The target is elongation factor 1-beta from the TACK group.

Target sequence: MSKVAVLLRVLPDDAETKPEELYKKIAAALPEKYQVAQYQAEPIAFGLEALRMVILMPEETEGGTEELETIIQSVQGVSQVDVLNVTRFSG

Starting antibody Fv, with each chain numbered sequentially: VH: QVQLVQSGAEVKKPGASVKVSCKAFGYNFVYLKIHWVRQAPGQGLEWVGWIIPLNGVTRYAQKFQGRVTMTRDTSISTAYMELSRLRSDDTAVYYCARERKVGPGGLDSWGQGTMVTVSS VL: DIQMTQSPSSVSASVGDRVTIACQASQYIEYGLNWYQQRPGKAPQLLIYAADILESGVPSRFSGSGSGTDFTLTINSLQPEDFATYYCQQTFRNLWTFGGGTKLEIK

Predicted structure:
């Protein structure tokens, strides 16, 4: 089954939410077809950290990344979701 | 073309509730947040909250927490805002607006507004 | 909450003038700043999003600039139809906030 890797940047809605905590909430909210391949904290400014994530999803997903973005945006503590890149995943 | 059409003006007494509707046209309703923004006569814009129609998740401004409920009916592409325990300073025009998804987005389509008047 | 401070609260200017409106966020918001125009009796309309990108159909005499905490809306060669109130708004955090507005009056 063909997959794509989606690089996302996720901003928390306050500085008290640690990237690890945000990642766990997001992972728990995702349907099984969306698999987190990796994540890391990204310092931005003034003590604020973003969460960078690589998510694997089926290439033929209807609507592309719209559902994925919407689910992540609904997670408690998420302020903003940016899709930075979408590439084919070869394994 | 994108359009948001709101329910008509309401006159309420203090202590009552009001429910304003916002019907969306011209786009896929479930994926974009619907915001509610109010404006008291002669005053600025005040954000009330948003709902994600896909799953009904909401966020409310702290000022309205406990008095506002936002819901939606995806089968008719309609969002609702209900404000309870009304008082005279809730008199305002209430707008619904759609959040743009491209980049850091904005409210790129607004309803015509619903005047809610609270008077004894 | 992120407070958005607009200045000035009102401004009078003549047709053809250049007008600058400032907006300052109490916390870092990167480029998550929008500008709205509200003509009397009308719903607000999006003018600029992501700090400096014009919404479709907005005249090129409008421009936005800034990042982080300090943002500016500029109107070059003011026209009579630009008589309105202008609001900034942060979109960087879930608890969205508007600036207090700047009323632009024609002399």
């Amino acid at each position: 089954m063909s997959k794509v890797a989606v690089l996302l940047r996720v901003l928390p809605d306050d500085a008290e939410t640690k990237p690890e905590e945000l990642y766990k909430k997001i992972a728990a909210a995702l349907p099984e077809k969306y698999q987190v391949a990796q994540y890391q904290a990204e310092p931005i400014a003034f003590g604020l950290e973003a969460l960078r994530m690589v998510i694997l999803m089926p290439e033929e997903t209807e609507g592309g990344t719209e559902e994925l973005e919407t689910i992540i945006q609904s997670v408690q503590g998420v302020s903003q979701v940016d899709v930075l890149n979408v590439t084919r995943f070869s394994g | 073309q994108v359009q948001l059409v709101q329910s008509g003006a309401e006159v309420k007494k203090p202590g009552a509730s009001v429910k304003v509707s916002c019907k969306a046209f011209g786009y896929n309703f479930v994926y974009l947040k619907i915001h509610w923004v109010r404006q008291a006569p002669g005053q600025g814009l005040e954000w009330v909250g948003w709902i994600i129609p896909l799953n009904g998740v909401t966020r409310y401004a702290q000022k309205f927490q406990g008095r506002v409920t936002m819901t939606r009916d995806t089968s008719i592409s309609t969002a609702y805002m209900e404000l309870s325990r009304l008082r005279s300073d809730d008199t305002a025009v209430y707008y619904c607006a759609r959040e743009r998804k491209v980049g850091p987005g904005g409210l790129d389509s607004w309803g015509q507004g619903t005047m809610v008047t609270v008077s004894s | 909450d992120i407070q958005m401070t607009q200045s000035p609260s009102s401004v009078s200017a003549s047709v053809g003038d250049r007008v600058t409106i400032a907006c300052q966020a109490s916390q870092y918001i990167e480029y998550g700043l929008n500008w709205y125009q509200q003509r009397p009796g009308k719903a607000p309309q999006l003018l600029i999003y992501a700090a400096d990108i014009l919404e479709s159909g907005v005249p090129s005499r409008f421009s936005g600039s800034g990042s982080g905490t300090d943002f500016t809306l500029t109107i070059n060669s003011l026209q009579p139809e630009d008589f309105a109130t202008y609001y900034c708004q942060q979109t960087f955090r879930n608890l969205w906030t508007f600036g207090g507005g700047t009323k632009l009056e024609i002399k």

All structures and effects on binding described here are computed predictions, not laboratory measurements.

Round 1 tries heavy Tyr31Ile/Ile52Gln/Leu54Thr, and predicted affinity decreases sharply. In the starting design, which serves as the parent, these residues rest on a target helix: Tyr31 against its Glu66, Glu67 and Thr70, Ile52 against its Gln73 and Ser74, and Leu54 against its Thr70. The variant cannot be placed reliably, so lost hydrophobic packing is only a plausible cause.

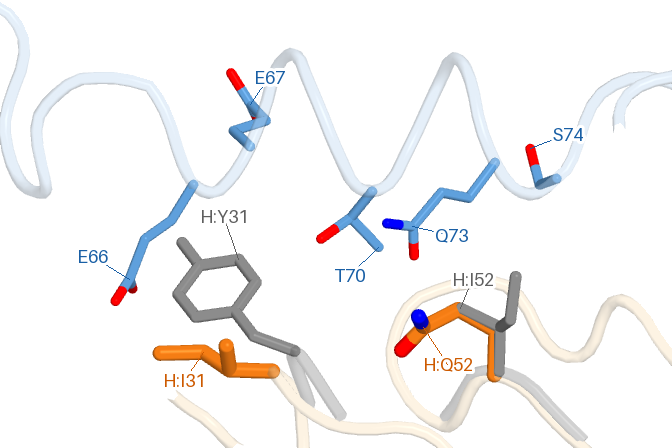
Heavy Tyr31Ile/Ile52Gln is overlaid on the parent's pose near target Glu66, Glu67, Thr70, Gln73 and Ser74, with old side chains gray, new ones orange and target residues blue. In every panel, a dashed line is a polar contact in that particular model; the description keeps to bonds found in a majority of the models.

Round 2 combines heavy Asn55Leu with light Arg93Gly/Asn94Ser, giving a large decrease in predicted affinity. In the parent, heavy Asn55 hydrogen-bonds to target Ser74, while light Arg93 and Asn94 bond to the target backbone at Asp13 and Val78, respectively. Leucine and glycine cannot make side-chain hydrogen bonds, but no dependable pose emerges to show which change matters.

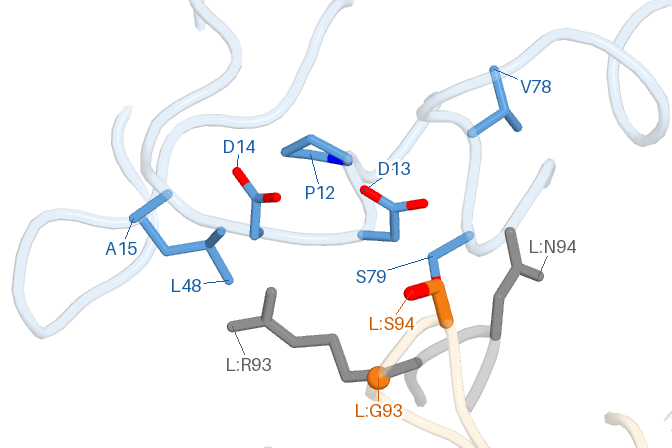
Light Arg93Gly/Asn94Ser is overlaid on the parent's pose near target Asp13, Asp14, Val78 and Ser79.

Round 3 makes light Asn94Ser alone, and predicted affinity increases greatly. Serine gives up the bond to target Val78 but hydrogen-bonds to target Asp13 through both side chain and backbone, and to target Ser79 through its backbone. The smaller residue may let this loop settle closer. Elsewhere, heavy Lys33 now meets target Gln73, and light Arg93 meets target Asp14. This variant becomes the parent, and its result suggests that the loss in round 2 involves the other mutations.

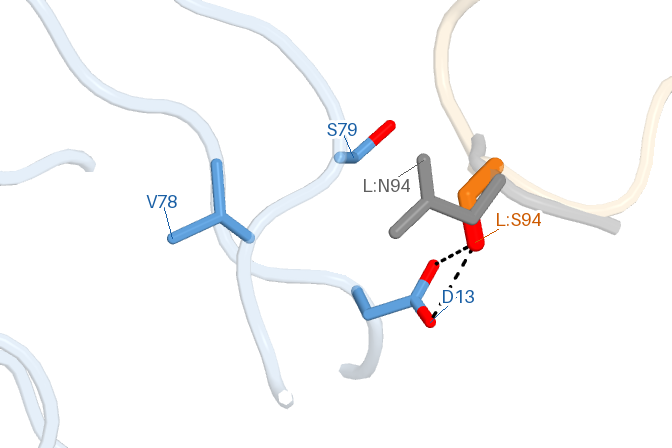
Light Asn94Ser is shown with target Asp13, Val78 and Ser79.

In round 4, heavy Tyr31Arg with light Glu30Asp/Ser94Val decreases predicted affinity steeply. The modelled complex is too uncertain to read, leaving only the parent's contacts as clues. Arginine replaces a ring lying on the target helix, aspartate shortens the side chain that forms a salt bridge with target Arg9, and valine lacks the hydroxyl that bonds to target Asp13.

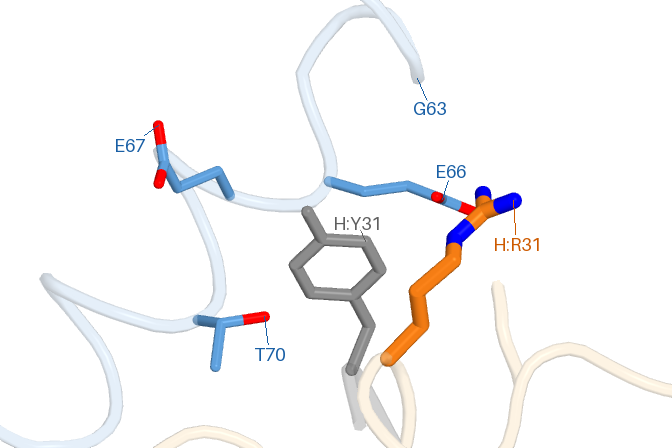
Heavy Tyr31Arg is overlaid on the parent's pose near target Gly63, Glu66, Glu67 and Thr70.

Round 5 brings heavy Tyr31Phe/Pro104Leu and light Ser94Met. Predicted affinity decreases greatly, and no binding geometry can be trusted. Phenylalanine keeps the ring at heavy 31, leucine replaces a proline that only grazes target Gln80 and Asp82, and methionine puts a long nonpolar side chain where serine bonds to target Asp13. Their effects cannot be separated.

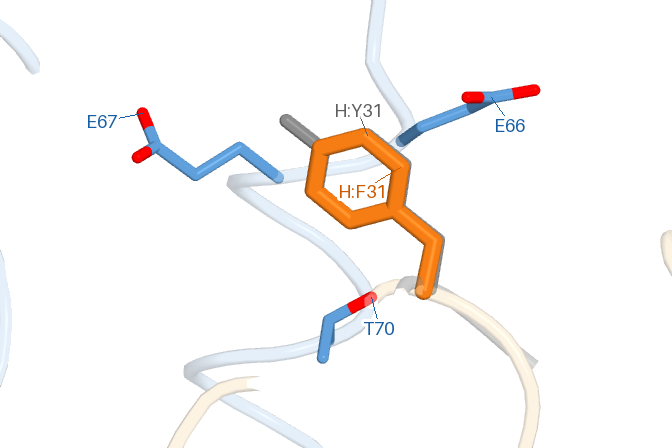
Heavy Tyr31Phe is shown with target Glu66, Glu67 and Thr70.

Round 6 pairs heavy Gly103Ser/Pro104Tyr with light Ser94Asn, and predicted affinity increases. These CDR-H3 positions go from skimming a target strand to engaging it. Heavy Ser103 hydrogen-bonds to target Asp82 and the backbone of target Val81. Heavy Tyr104 lies against target Leu11 and Gln80, and both its backbone and that of light Thr91 bond to that glutamine. Light Asn94 bonds to target Asp13 and Val78. Since the light mutation undoes an earlier gain, the heavy pair probably supplies the benefit. All three pass into the new parent.

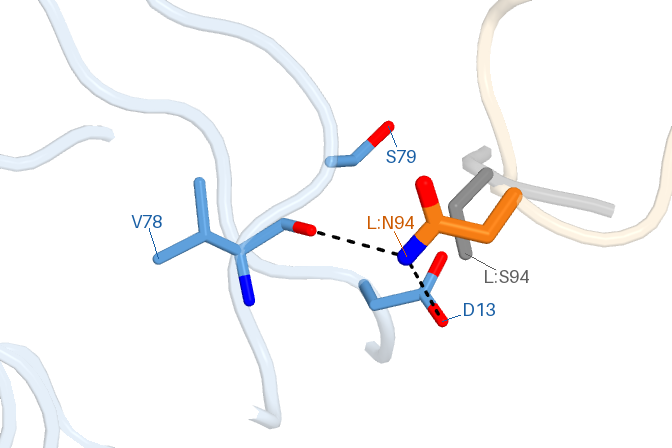
Light Ser94Asn is shown with target Asp13, Val78 and Ser79.

Round 7, heavy Val30Leu, leaves predicted affinity essentially unchanged. Either side chain merely brushes target Thr70, so the extra carbon apparently finds little to touch at this edge of the interface. The parent keeps valine.

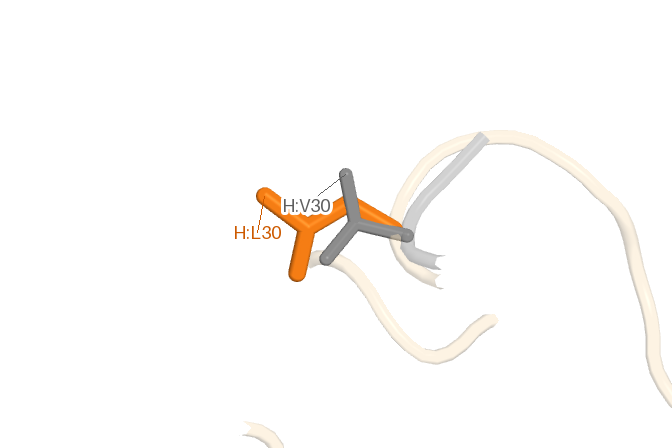
Heavy Val30Leu is shown with no target residue near enough to draw.

Round 8 introduces heavy Lys101Arg/Tyr104Pro and light Asn94Asp, with a steep decrease in predicted affinity. Heavy Arg101 gains a salt bridge to target Glu69 but drops lysine's bond to target Gln73. Proline surrenders the tyrosine's hold on target Leu11 and Gln80, and light Asp94 sets a negative charge beside target Asp13. Lost packing and charge repulsion likely outweigh the new bridge.

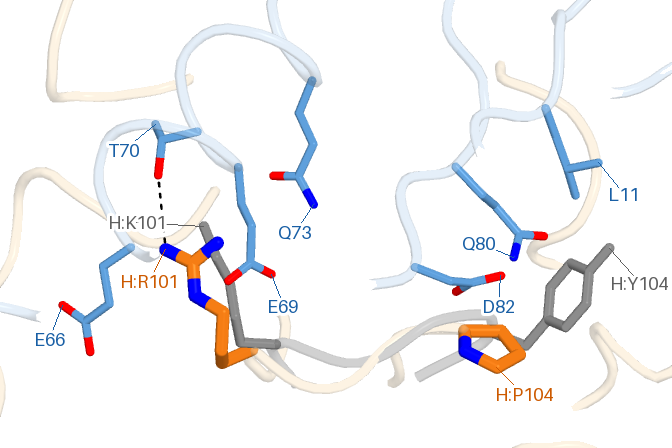
Heavy Lys101Arg/Tyr104Pro is shown with target Leu11, Glu69, Thr70, Gln73, Gln80 and Asp82.

With heavy Ser103Gly/Tyr104Val and light Asn94Ser in round 9, predicted affinity decreases. Light Ser94 recovers its bonds to target Asp13 and Ser79, but heavy Gly103 and Val104 scarcely reach the target strand, and heavy Lys101 loses contact with target Glu69 and Thr70. The serine that helps in round 3 seems unable to offset a disengaged CDR-H3.

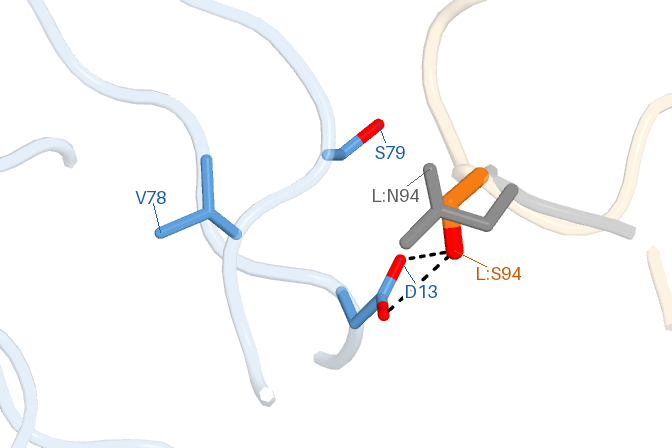
Light Asn94Ser appears beside target Asp13, Val78 and Ser79.

Round 10 tests heavy Trp50Leu/Asn55His with light Glu30Asp, and predicted affinity decreases strongly. In the parent, heavy Asn55 bonds to target Ser74 and light Glu30 pairs with target Arg9. Heavy Trp50 hardly reaches target Gln73, though its bulk may support the neighboring loops. Without a credible pose for the variant, the cause stays open.

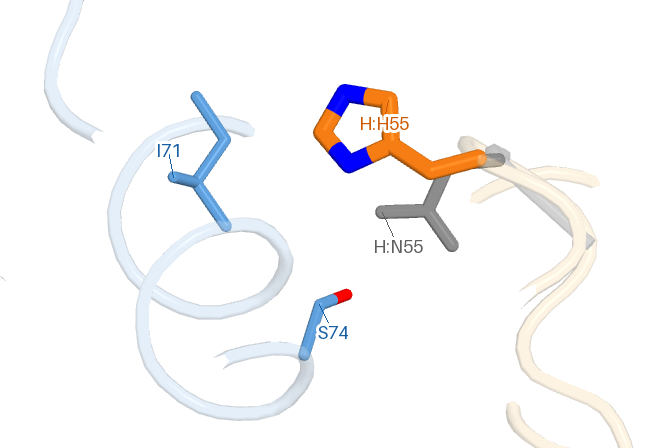
Heavy Asn55His is shown with target Ile71 and Ser74.

Round 11 applies heavy Tyr31Asn/Tyr104His and light Tyr28Trp. A large decrease in predicted affinity follows. Heavy Asn31 gains a hydrogen bond to target Glu66 but lacks the ring's broad contact with the helix. Heavy His104 holds target Gln80 while losing target Leu11, and light Trp28 holds target Ala45 and Phe46 while losing target Leu48. Each replacement gives up packing, which the new polar contact apparently cannot repay.

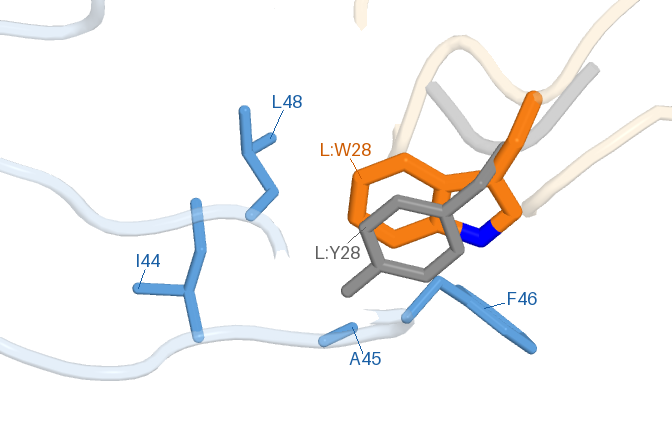
Light Tyr28Trp is shown with target Ile44, Ala45, Phe46 and Leu48.

In round 12, heavy Asn55Ser/Tyr104Ser and light Arg93Leu decrease predicted affinity sharply. Heavy Ser55 preserves the bond to target Ser74, but heavy Ser104 no longer covers target Leu11 and only skims target Gln80. Light Leu93 touches target Asp13 and Leu48, yet cannot reproduce arginine's bonds to the target backbone at Pro12 and Asp13. The losses at heavy 104 and light 93 are the likelier causes.

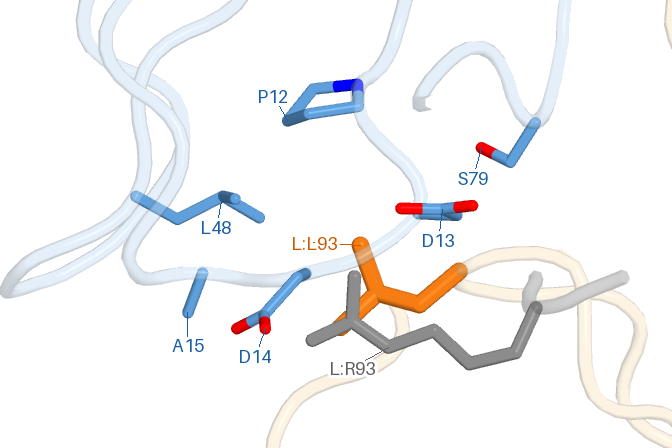
Light Arg93Leu is shown with target Pro12, Asp13, Asp14 and Leu48.

Round 13 makes heavy Tyr31Trp/Arg59Lys and light Tyr28Phe, and predicted affinity decreases. Heavy Trp31 still covers the helix but loses the backbone bond to target Thr70, while light Phe28 loses contact with target Phe46. Heavy Lys59 and Lys101 gain salt bridges to target Asp13 and Glu66, respectively, but CDR-H3 loses hydrogen bonds to target Gln80 and Val81. Even conservative mutations may shift the fit at a distance.

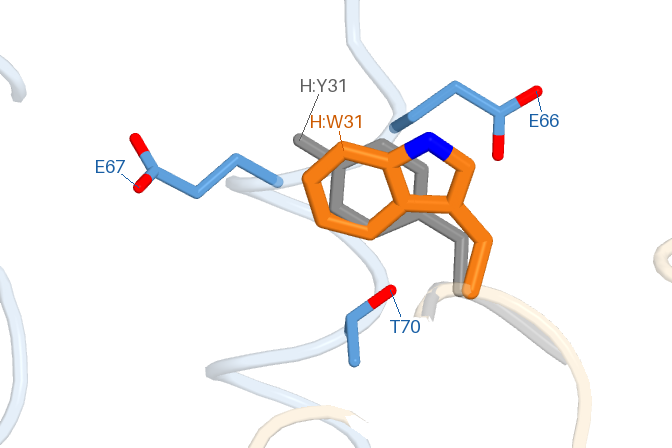
Heavy Tyr31Trp is shown with target Glu66, Glu67 and Thr70.

Round 14 joins heavy Tyr31Glu/Leu54His to light Asn94Gln, and the decrease in predicted affinity is large. Heavy His54 still rests on target Thr70, and light Gln94 retains much of asparagine's contact with target Asp13 and Val78. Heavy Glu31 is the main suspect, since it exchanges aromatic packing for a negative charge next to target Glu66.

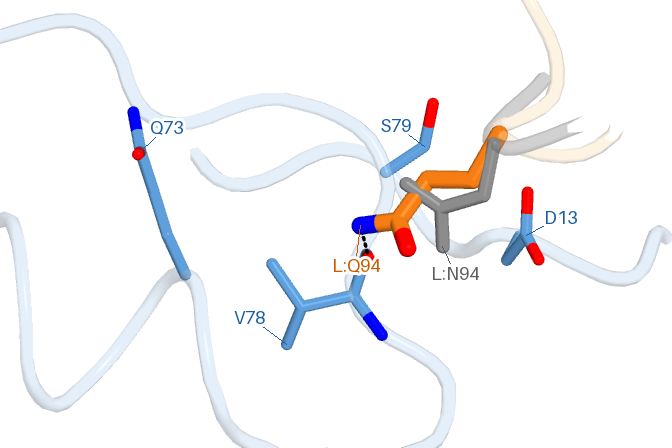
Light Asn94Gln is shown with target Asp13, Gln73, Val78 and Ser79.

Round 15 makes light Glu30Lys alone, which greatly decreases predicted affinity. The salt bridge to target Arg9 gives way to neighboring positive charges. Heavy Arg59 and Lys101 gain bridges to target Asp13 and Glu66 without making up the loss. Although much of this target surface is acidic, this spot appears to need a negative partner.

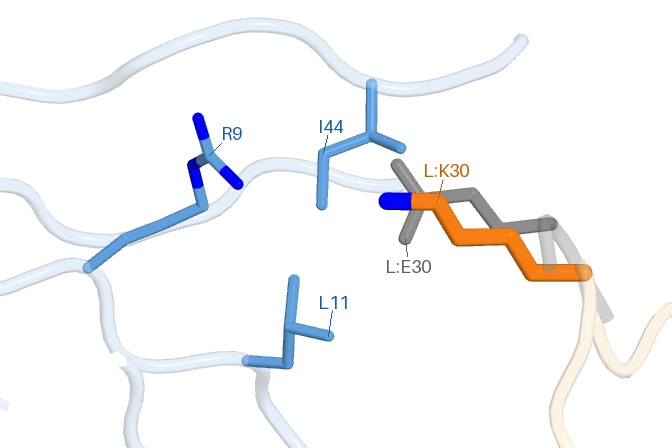
Light Glu30Lys is shown with target Arg9, Leu11 and Ile44.

Round 16 tries heavy Leu32Tyr/Val102Lys/Ser103Gly, and predicted affinity increases. Where leucine has no lasting contact, heavy Tyr32 lies against target Glu66 and hydrogen-bonds to it. Heavy Lys102 replaces valine's glancing contact at target Gln80 with a salt bridge to target Asp82. Heavy Gly103 loses serine's side-chain bonds but reaches the same aspartate through its backbone. Better pairing of the target's acids plausibly explains the gain, though no mutation is tested alone. All three are kept.

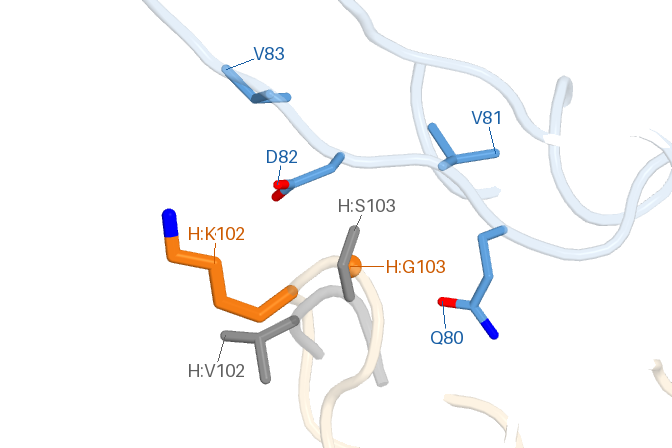
Heavy Val102Lys/Ser103Gly is shown with target Gln80, Val81, Asp82 and Val83.

The round 16 variant is the best overall, with predicted affinity far above that of the start. Its net mutations are heavy Leu32Tyr/Val102Lys/Pro104Tyr, since heavy 103 and light 94 end with their starting residues.

Final sequence: VH: QVQLVQSGAEVKKPGASVKVSCKAFGYNFVYYKIHWVRQAPGQGLEWVGWIIPLNGVTRYAQKFQGRVTMTRDTSISTAYMELSRLRSDDTAVYYCARERKKGYGGLDSWGQGTMVTVSS VL: DIQMTQSPSSVSASVGDRVTIACQASQYIEYGLNWYQQRPGKAPQLLIYAADILESGVPSRFSGSGSGTDFTLTINSLQPEDFATYYCQQTFRNLWTFGGGTKLEIK

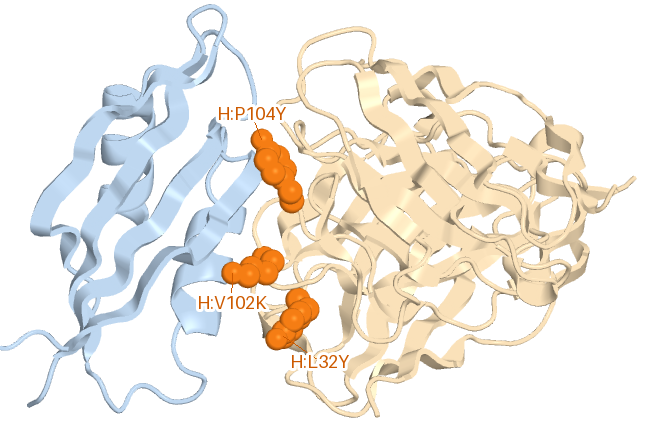
The whole final complex shows the target in pale blue and the binder in pale orange, with the heavy Leu32Tyr/Val102Lys/Pro104Tyr side chains as orange spheres.

Against this target, the predictions favor tyrosines on several patches: heavy 31 and 32 on the target helix around Glu66, heavy 104 over target Leu11 and Gln80, and light 28 on target Ile44, Ala45, Phe46 and Leu48. Heavy Ile52 and Leu54 and light Phe92 add hydrophobic packing. Every variant that replaces tyrosine at heavy 31, heavy 104 or light 28 loses predicted affinity, though always alongside other mutations.

The predictions also favor locally matched charges, with glutamate at light 30 for target Arg9, lysine at heavy 102 for target Asp82, and basic residues at heavy 59 and 101 near target Asp13 and the acidic helix. Hydrogen bonds come from heavy Asn55, light Arg93 and a small, neutral polar residue at light 94, where serine beats asparagine in the only isolated comparison but is untested in the final design. They disfavor a positive charge at light 30 and, less directly, acids at heavy 31 or light 94, nonpolar side chains at light 93 or 94, and small residues at heavy 104.